The target is a GIY-YIG domain-containing protein from Alphaproteobacteria: MRTFEPTVYVLASHYRGRLYTGVTSDLMARIYQHRDETMQGYTSRRDIKRLVWFETHDDIEVAIAREKTIKRWPRQWKFNVIEEANPDWLDLAEPLGFPPLK

The starting antibody Fv, with heavy (HC) and light (LC) chains each numbered sequentially: VH: EVQLVQSGAEVKKPGASVKVSCKASGYTFILYYMHWVRQAPGQGLEWIGGIYPLLGTPFYRRKFQGRVTMTADTSTSTVYMELSSLRSEDTAVYYCARSVQLWFTFFYWGQGTLVTVSS VL: DVQVTQSPSSLSASVGDRVTITCRSSESLYEKYGIRFLSWYLHKPGKAPQLLIYEAFLRASGVPDRFSGSGSGTDFTLTISSLQPEDFATYYCQQAHGRVITFGQGTKVEIK

Structure prediction before any mutation:
Amino acid sequence: MRTFEPTVYVLASHYRGRLYTGVTSDLMARIYQHRDETMQGYTSRRDIKRLVWFETHDDIEVAIAREKTIKRWPRQWKFNVIEEANPDWLDLAEPLGFPPLK
Amino acid sequence: EVQLVQSGAEVKKPGASVKVSCKASGYTFILYYMHWVRQAPGQGLEWIGGIYPLLGTPFYRRKFQGRVTMTADTSTSTVYMELSSLRSEDTAVYYCARSVQLWFTFFYWGQGTLVTVSS
Amino acid sequence: DVQVTQSPSSLSASVGDRVTITCRSSESLYEKYGIRFLSWYLHKPGKAPQLLIYEAFLRASGVPDRFSGSGSGTDFTLTISSLQPEDFATYYCQQAHGRVITFGQGTKVEIK
């Protein structure tokens, strides 16, 4: 039973598209929330929903600091780190058990 | 509590293969990378490669490409490393290690598995 | 691949001494990510390696503050401000670049 894993994550609209950086204590719950908000038509964030990268930490303070650092990165640095682990920009939510995005 | 528990010591002959296991507990297995690092007697640490259990995607140091296979079994939270065509210089202690994705920093290590390759 | 070279390869010291170990990488990765991909480990025979410092400067959880990391560009330093009996070990720097991880050759710190 695991209830707390601080995670920094990046959502993308498409391959090298618009990016959103966030931090959460529960990645699965947070991805579900992002998808639920998109299905209900909330805000312009609807198109930024593909989970393309994440990094899990043992310490919430480290994760928060990391998220702040990554938010300030140039777009190219975000592309670089995503493509090292996920060169095809796959939606990582699918192997986590979510259905494909529509 | 994070634990990485490896399989026991192995004695092999040149030309054989060895498969070492690393069972993880205390965390969500598929969210982290698992790596393998070895140390031959009198030598330093040498990275072999790793695997991303979420995608089942291994990545190997070029030196080991073609001789190593890394796999993950998410149902048992276990990573395996198989090294084939063994030589005497493959005698080493083999460690699994869990990394933070971006920088491949090894916060947690298994206890090590001695693999001895001798005639 | 990025190569890392440590110096010295060994040293002798007494309890209470200040110890400095250096690590030089063949490339600087700071401009790519704004993060220094360099870590320091302590390793004793019969035990798994232990992370001391990551991102060149940050102490891992539970690591005493006598351990500190510094450096920039291609030159990095691990400092032990006052050596303790449990600090006699071999120390490794580790760098990552892309999909490749390399370790320094190690620095053995022995009791004088």

Every structure and binding outcome here comes from computation, not experiment.

Should HC p.Leu54Phe / LC p.Tyr54Val be avoided? In the starting design, our first parent, HC Leu54 of CDR-H2 rests against target Phe54, Pro95 and Leu96. LC Tyr54, in the framework, has no consistent target contact.

Result: Yes, predicted binding drops sharply. The mutant cannot be reliably placed on the target, so its contacts cannot show which replacement is responsible.

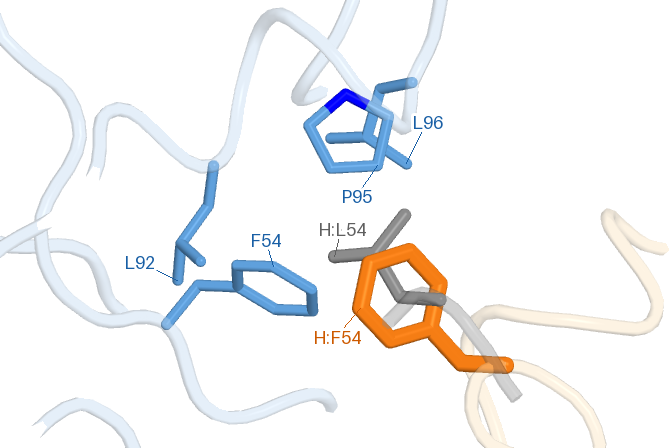
HC p.Leu54Phe, with the old side chain gray, the new one orange, and target Phe54, Leu92, Pro95 and Leu96 blue. These views use one predicted model apiece and draw its polar contacts as dashes; a bond that most other predictions lack is treated as absent in the text.

If HC p.Leu55Phe / HC p.Arg98Leu were adopted, would it be worth keeping? HC Leu55 lies against target Leu92 and Pro95, while HC Arg98 of CDR-H3 forms a salt bridge with target Asp58.

Result: No, modelled binding declines steeply, and no dependable pose emerges. Leucine cannot supply the salt bridge and phenylalanine may crowd its neighbours, but the two effects cannot be separated.

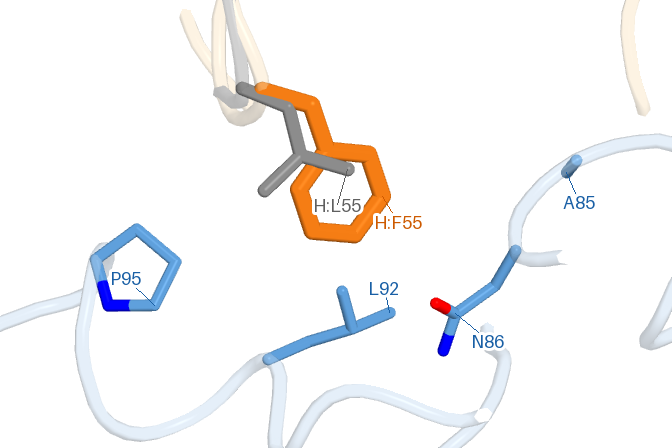
HC p.Leu55Phe, laid onto the parent's pose, near target Ala85, Asn86, Leu92 and Pro95.

How does HC p.Tyr52Ser / LC p.Tyr33Val compare with the parent? HC Tyr52 of CDR-H2 only grazes target Phe54 and Leu92. LC Tyr33 of CDR-L1 lies along target Asn80, Val81 and Glu84, hydrogen bonding to the last.

Result: It is predicted to roughly match the parent, which stays. HC Ser52 makes no lasting contact, and LC Val33 just brushes target Trp73, Trp77 and Val81. The contacts do not explain why losing both rings costs so little.

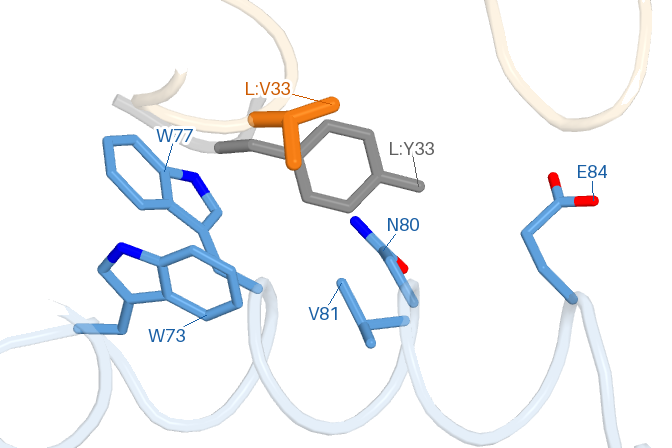
LC p.Tyr33Val beside target Trp73, Trp77, Asn80, Val81 and Glu84.

Is the HC p.Leu102Asn / LC p.Gly34Asn mutant predicted to bind more tightly than the parent? HC Leu102 of CDR-H3 sits among target Trp53, Glu55, Trp73 and Val81, with a backbone hydrogen bond to that glutamate. LC Gly34 skims target Trp77.

Result: No, it is expected to bind far less tightly, and its pose is uncertain. A polar amide probably suits the leucine's largely hydrophobic surroundings poorly, though losing the flexible glycine could also matter.

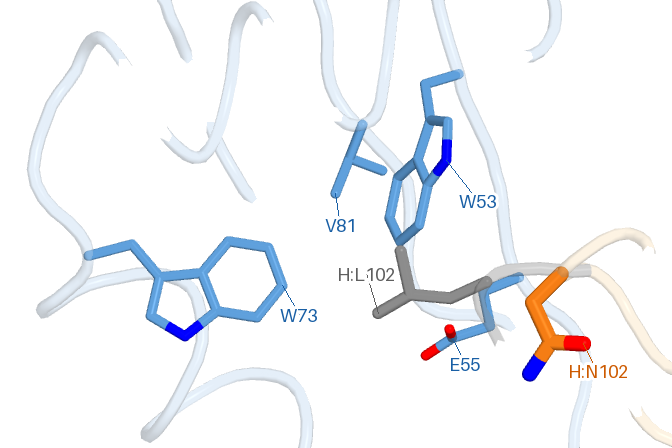
HC p.Leu102Asn among target Trp53, Glu55, Trp73 and Val81.

After HC p.Gln101Leu, how well is the antibody expected to bind? This CDR-H3 glutamine leans on target Ala85.

Result: About as well as before, by prediction, so the parent stays. HC Leu101 lightly touches target Trp53, Phe54, Glu55 and Ala85. LC Ile35 gains contact with target Arg66 and LC Arg99 with target Glu84, while LC Tyr33 loses target Val81. The leucine apparently finds no snug pocket to reward its hydrophobicity.

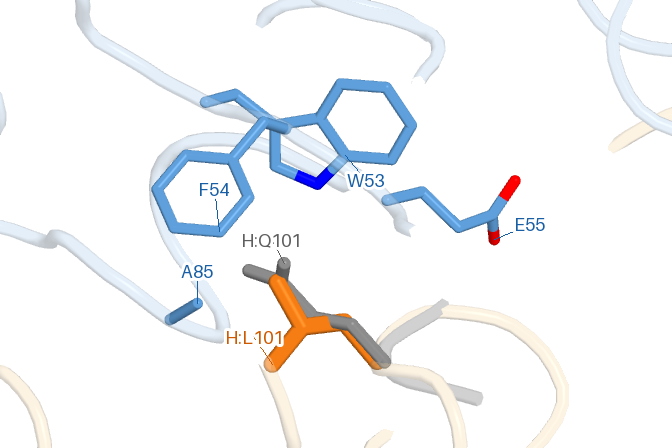
HC p.Gln101Leu near target Trp53, Phe54, Glu55 and Ala85.

Should HC p.Leu31Phe be avoided? HC Leu31 of CDR-H1 has one packing partner, target Phe54.

Result: No, it greatly boosts predicted binding, and this mutant becomes the parent. HC Phe31 keeps that partner and also reaches target Glu5, Leu27, Thr56 and Leu96. The broad ring likely fills space between the target's strand and helices that leucine leaves empty.

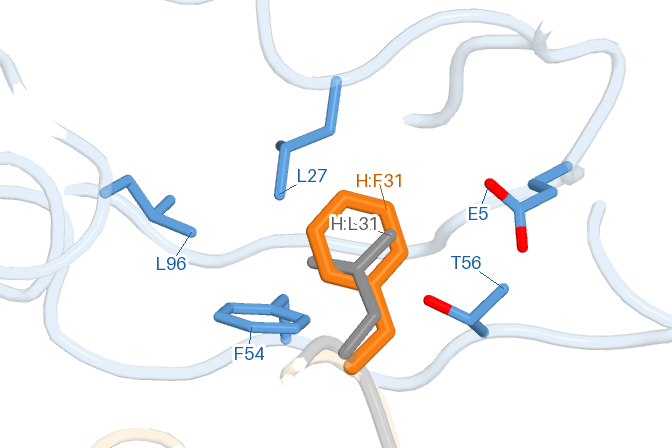
HC p.Leu31Phe with target Glu5, Leu27, Phe54, Thr56 and Leu96.

Would HC p.Val100Leu / LC p.Glu55Lys be worth keeping? HC Val100 of CDR-H3 presses against target Glu55, and LC Glu55 of CDR-L2 forms a salt bridge with target Arg66.

Result: No, computed binding falls a long way, leaving no trustworthy pose. Lysine would put a positive charge beside the target's arginine, so repulsion is a plausible cause, although the larger leucine may contribute.

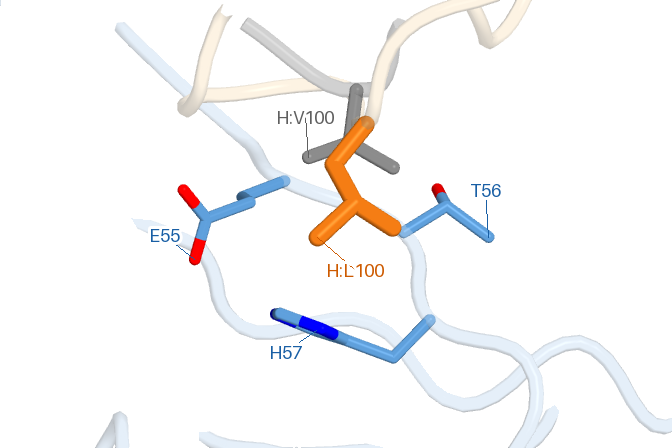
HC p.Val100Leu, laid onto the parent's pose, beside target Glu55, Thr56 and His57.

How does HC p.Leu54Tyr / LC p.Gly34Lys fare against the parent? HC Leu54 now contacts target Phe54, Leu92, Pro95 and Leu96, while LC Gly34 scarcely reaches target Trp77.

Result: It is predicted to underperform by a wide margin. HC Tyr54 retains only target Leu92 and Pro95, and HC Thr28 loses its backbone hydrogen bond to target Glu5. New packing, of LC Lys34 against target Trp77 and LC Tyr33 against target Trp73, does not compensate. Tyrosine may fit the hydrophobic patch poorly, but neither replacement is tested alone.

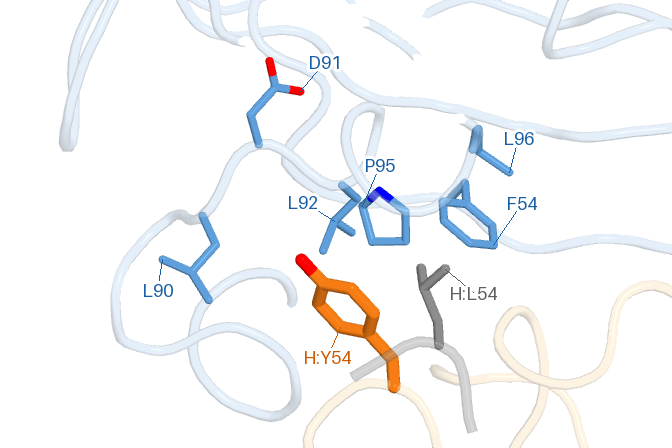
HC p.Leu54Tyr with target residues including Phe54, Leu92, Pro95 and Leu96.

Is the HC p.Thr28Ile mutant expected to bind more tightly than the parent? HC Thr28 of CDR-H1 hydrogen bonds to target Glu5 through both backbone and side chain.

Result: No, it is predicted to bind less tightly. HC Ile28 hardly meets that glutamate. HC Tyr32 picks up a hydrogen bond to it, and HC Tyr33 gains contact with target Ala85, but these seem not to make up for threonine's bonds. Isoleucine has no hydroxyl to offer a carboxylate.

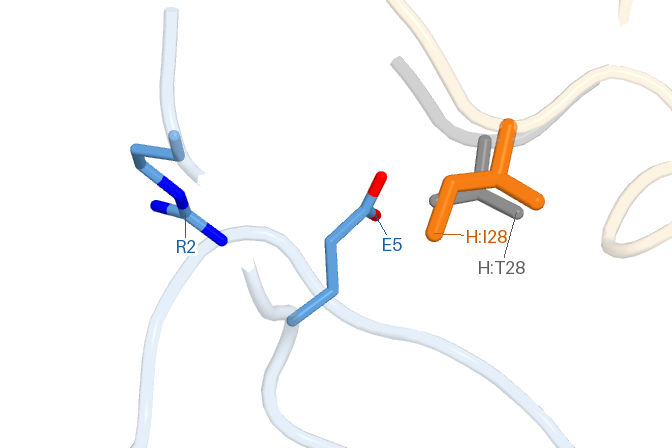
HC p.Thr28Ile near target Arg2 and Glu5.

After HC p.Tyr52Arg / LC p.Ile101Val, how well is the antibody expected to bind? HC Tyr52 brushes target Phe54, Ala85 and Leu92. LC Ile101 of CDR-L3 has no stable target contact.

Result: Better than before, by prediction, and both replacements enter the parent. HC Arg52 hydrogen bonds to the backbone of target Ala85, while LC Val101 still lacks a steady partner. LC Lys32 gains a salt bridge with target Glu84, HC Leu55 settles against target Pro95, and LC Tyr33 takes over from LC Ile35 at target Trp73. Arginine's long reach to a backbone carbonyl is an appealing explanation, but the valine could act indirectly.

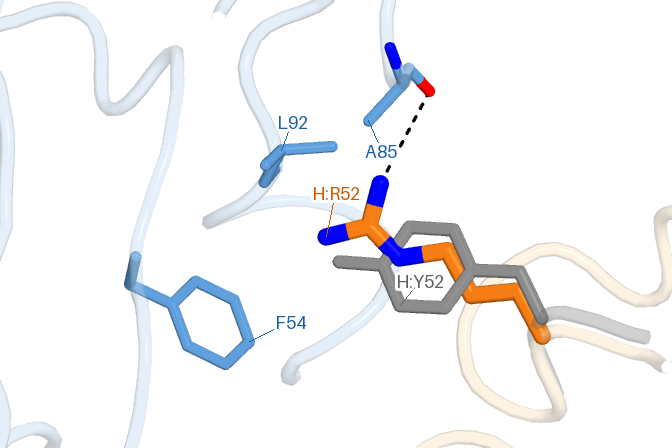
HC p.Tyr52Arg beside target Phe54, Ala85 and Leu92.

Should HC p.Ile30Thr be avoided? HC Ile30 of CDR-H1 rests on target Leu96.

Result: Not necessarily; it is predicted to be neutral, and the parent stays. HC Thr30 only grazes target Phe54 and Leu96, while HC Leu102 gains contact with target Arg66. The isoleucine's hydrophobic contact appears dispensable.

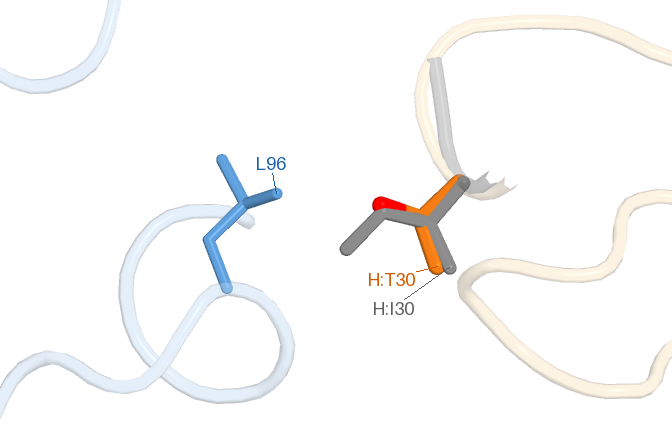
HC p.Ile30Thr next to target Leu96.

If HC p.Leu54Phe / HC p.Leu55Tyr were adopted, would it be worth keeping? Both leucines touch target Leu92 and Pro95, and HC Leu54 also meets target Phe54 and Leu96.

Result: No, predicted binding declines severely. HC Phe54 keeps the same partners, but HC Tyr55 trades target Pro95 for Ala85. The hydrogen bonds from HC Arg52 to target Ala85 and HC Tyr108 to target Asp58 disappear, as does HC Phe31's contact with target Glu5, although HC Phe107 now meets target Asp58. Two adjacent rings may be bulky enough to shift the wider interface.

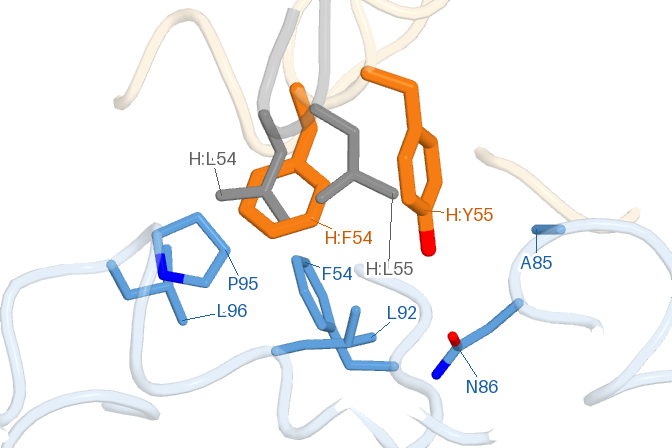
HC p.Leu54Phe / HC p.Leu55Tyr with target Phe54, Ala85, Asn86, Leu92, Pro95 and Leu96.

How does HC p.Ile30Thr / HC p.Trp103Thr compare with the parent? HC Ile30 contacts target Leu96, and HC Trp103 of CDR-H3 lies against target Arg66.

Result: It is expected to outperform the parent, and takes its place. Both threonines make only glancing contacts, HC Thr30 with target Phe54 and Leu96, and HC Thr103 with target Glu55 and Arg66. Meanwhile HC Leu102 gains packing against target Arg66 and Trp73. Since HC p.Ile30Thr alone is neutral, the gain likely depends on removing the tryptophan, perhaps giving the neighbouring leucine room to settle.

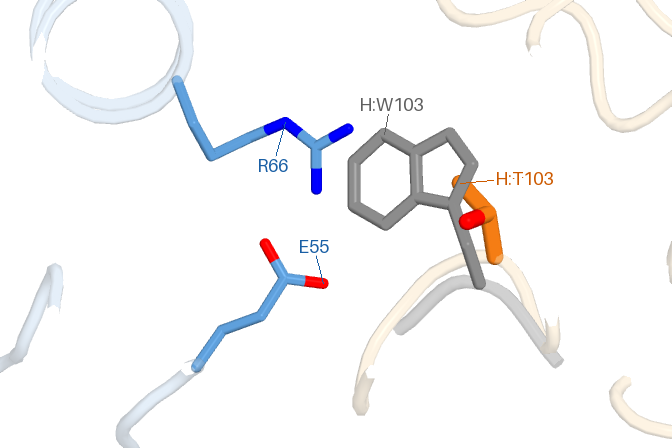
HC p.Trp103Thr beside target Glu55 and Arg66.

Is the HC p.Arg98Gly / HC p.Val100Leu mutant predicted to bind more tightly than the parent? HC Arg98 pairs with the charge of target Asp58, and HC Val100 touches target Glu55.

Result: No, it is computed to bind less tightly. HC Gly98 gives up the salt bridge, while HC Leu100 contacts target Glu55 and His57. HC Gln101 loses its packing against target Glu55, and HC Leu102 against target Arg66 and Trp73. CDR-L1 gains backbone hydrogen bonds to target Trp77 and Asn80 and a contact with Trp73, without offsetting the loss. The missing charge pair may be responsible, though either replacement could reshape CDR-H3.

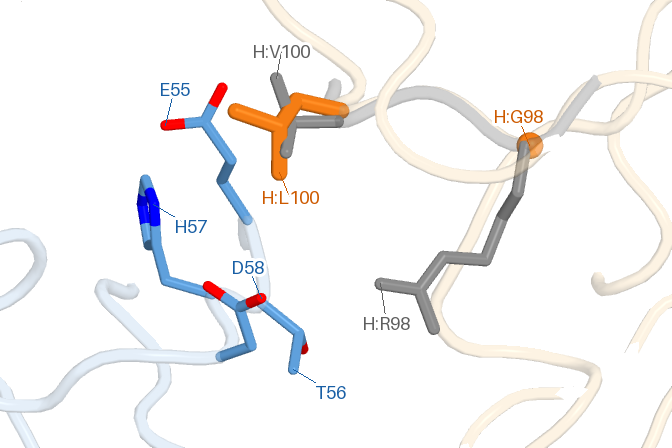
HC p.Arg98Gly / HC p.Val100Leu along target Glu55, Thr56, His57 and Asp58.

After HC p.Leu54Glu, how well is the antibody expected to bind? The leucine sits against target Phe54, Leu92, Pro95 and Leu96.

Result: Less well than before, in the prediction. HC Glu54 holds on to target Pro95 alone, and HC Tyr108 loses its packing against target Asp58. A carboxylate is costly to strip of water, and this nonpolar patch presumably offers little in return.

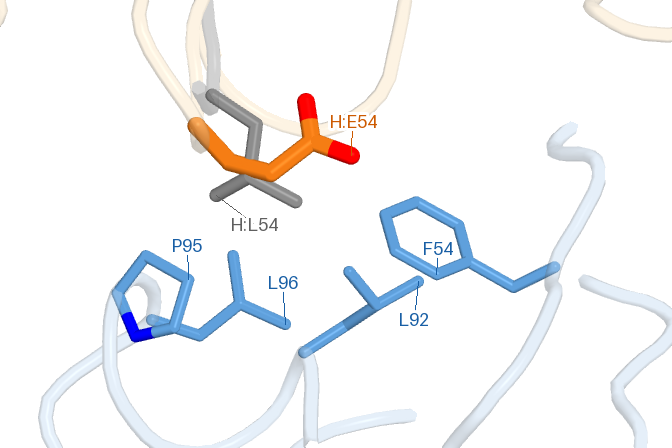
HC p.Leu54Glu facing target Phe54, Leu92, Pro95 and Leu96.

Should HC p.Phe31Tyr be avoided? HC Phe31 nestles among target Glu5, Leu27, Phe54, Thr56 and Leu96.

Result: Not necessarily; modelled binding barely changes, and the parent stays. HC Tyr31 keeps all the same partners, suggesting that the ring does the work and the hydroxyl is merely tolerated.

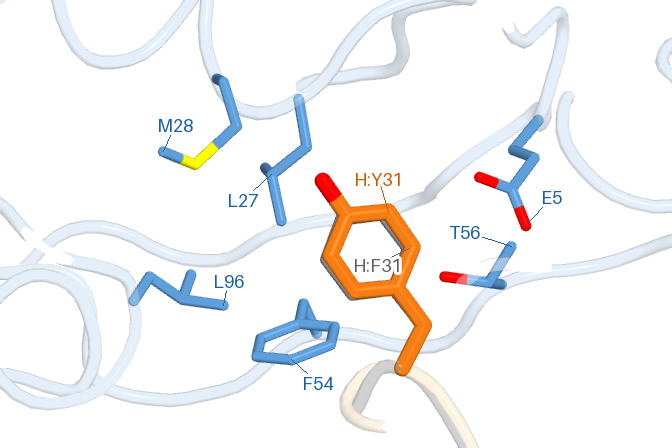
HC p.Phe31Tyr among target Glu5, Leu27, Met28, Phe54, Thr56 and Leu96.

The best design overall carries HC p.Ile30Thr / HC p.Leu31Phe / HC p.Tyr52Arg / HC p.Trp103Thr / LC p.Ile101Val. It has a confidently modelled interface and is predicted to bind far better than the starting design.

Its sequence: VH: EVQLVQSGAEVKKPGASVKVSCKASGYTFTFYYMHWVRQAPGQGLEWIGGIRPLLGTPFYRRKFQGRVTMTADTSTSTVYMELSSLRSEDTAVYYCARSVQLTFTFFYWGQGTLVTVSS VL: DVQVTQSPSSLSASVGDRVTITCRSSESLYEKYGIRFLSWYLHKPGKAPQLLIYEAFLRASGVPDRFSGSGSGTDFTLTISSLQPEDFATYYCQQAHGRVVTFGQGTKVEIK

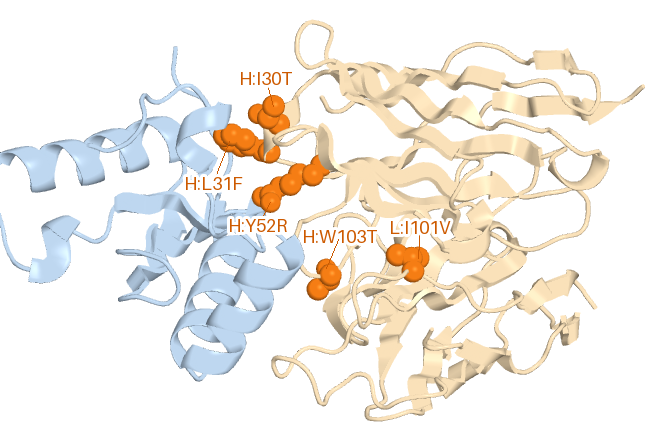
The whole final complex, with the target pale blue, the binder pale orange, and side chains that differ from the start as orange spheres.

Against this target, the predictions favor well-fitted hydrophobic side chains on the surface around target Phe54, Leu92, Pro95 and Leu96. That means an aromatic ring at HC 31, either phenylalanine or tyrosine, and leucines at HC 54 and HC 55. They also favor keeping HC Leu102 against target Trp73 and Val81, with the small threonine preferred to tryptophan beside it at HC 103.

Around this packing, the favored design keeps polar partners matched: HC Thr28 with target Glu5, HC Arg98 with target Asp58, LC Glu55 with target Arg66, and HC Arg52 with the backbone of target Ala85. Only the first of these is tested by a lone replacement. HC 30, HC 101 and even the well-connected LC 33 appear to tolerate the replacements tried.

The predictions argue against a negative charge at HC 54 and against trading the threonine at HC 28 for nonpolar isoleucine. With less certainty, because the evidence comes from paired replacements, they also disfavor aromatic rings at HC 54 or HC 55, leucine at HC 100, a polar side chain at HC 102, and breaking the salt bridge to target Asp58 or Arg66.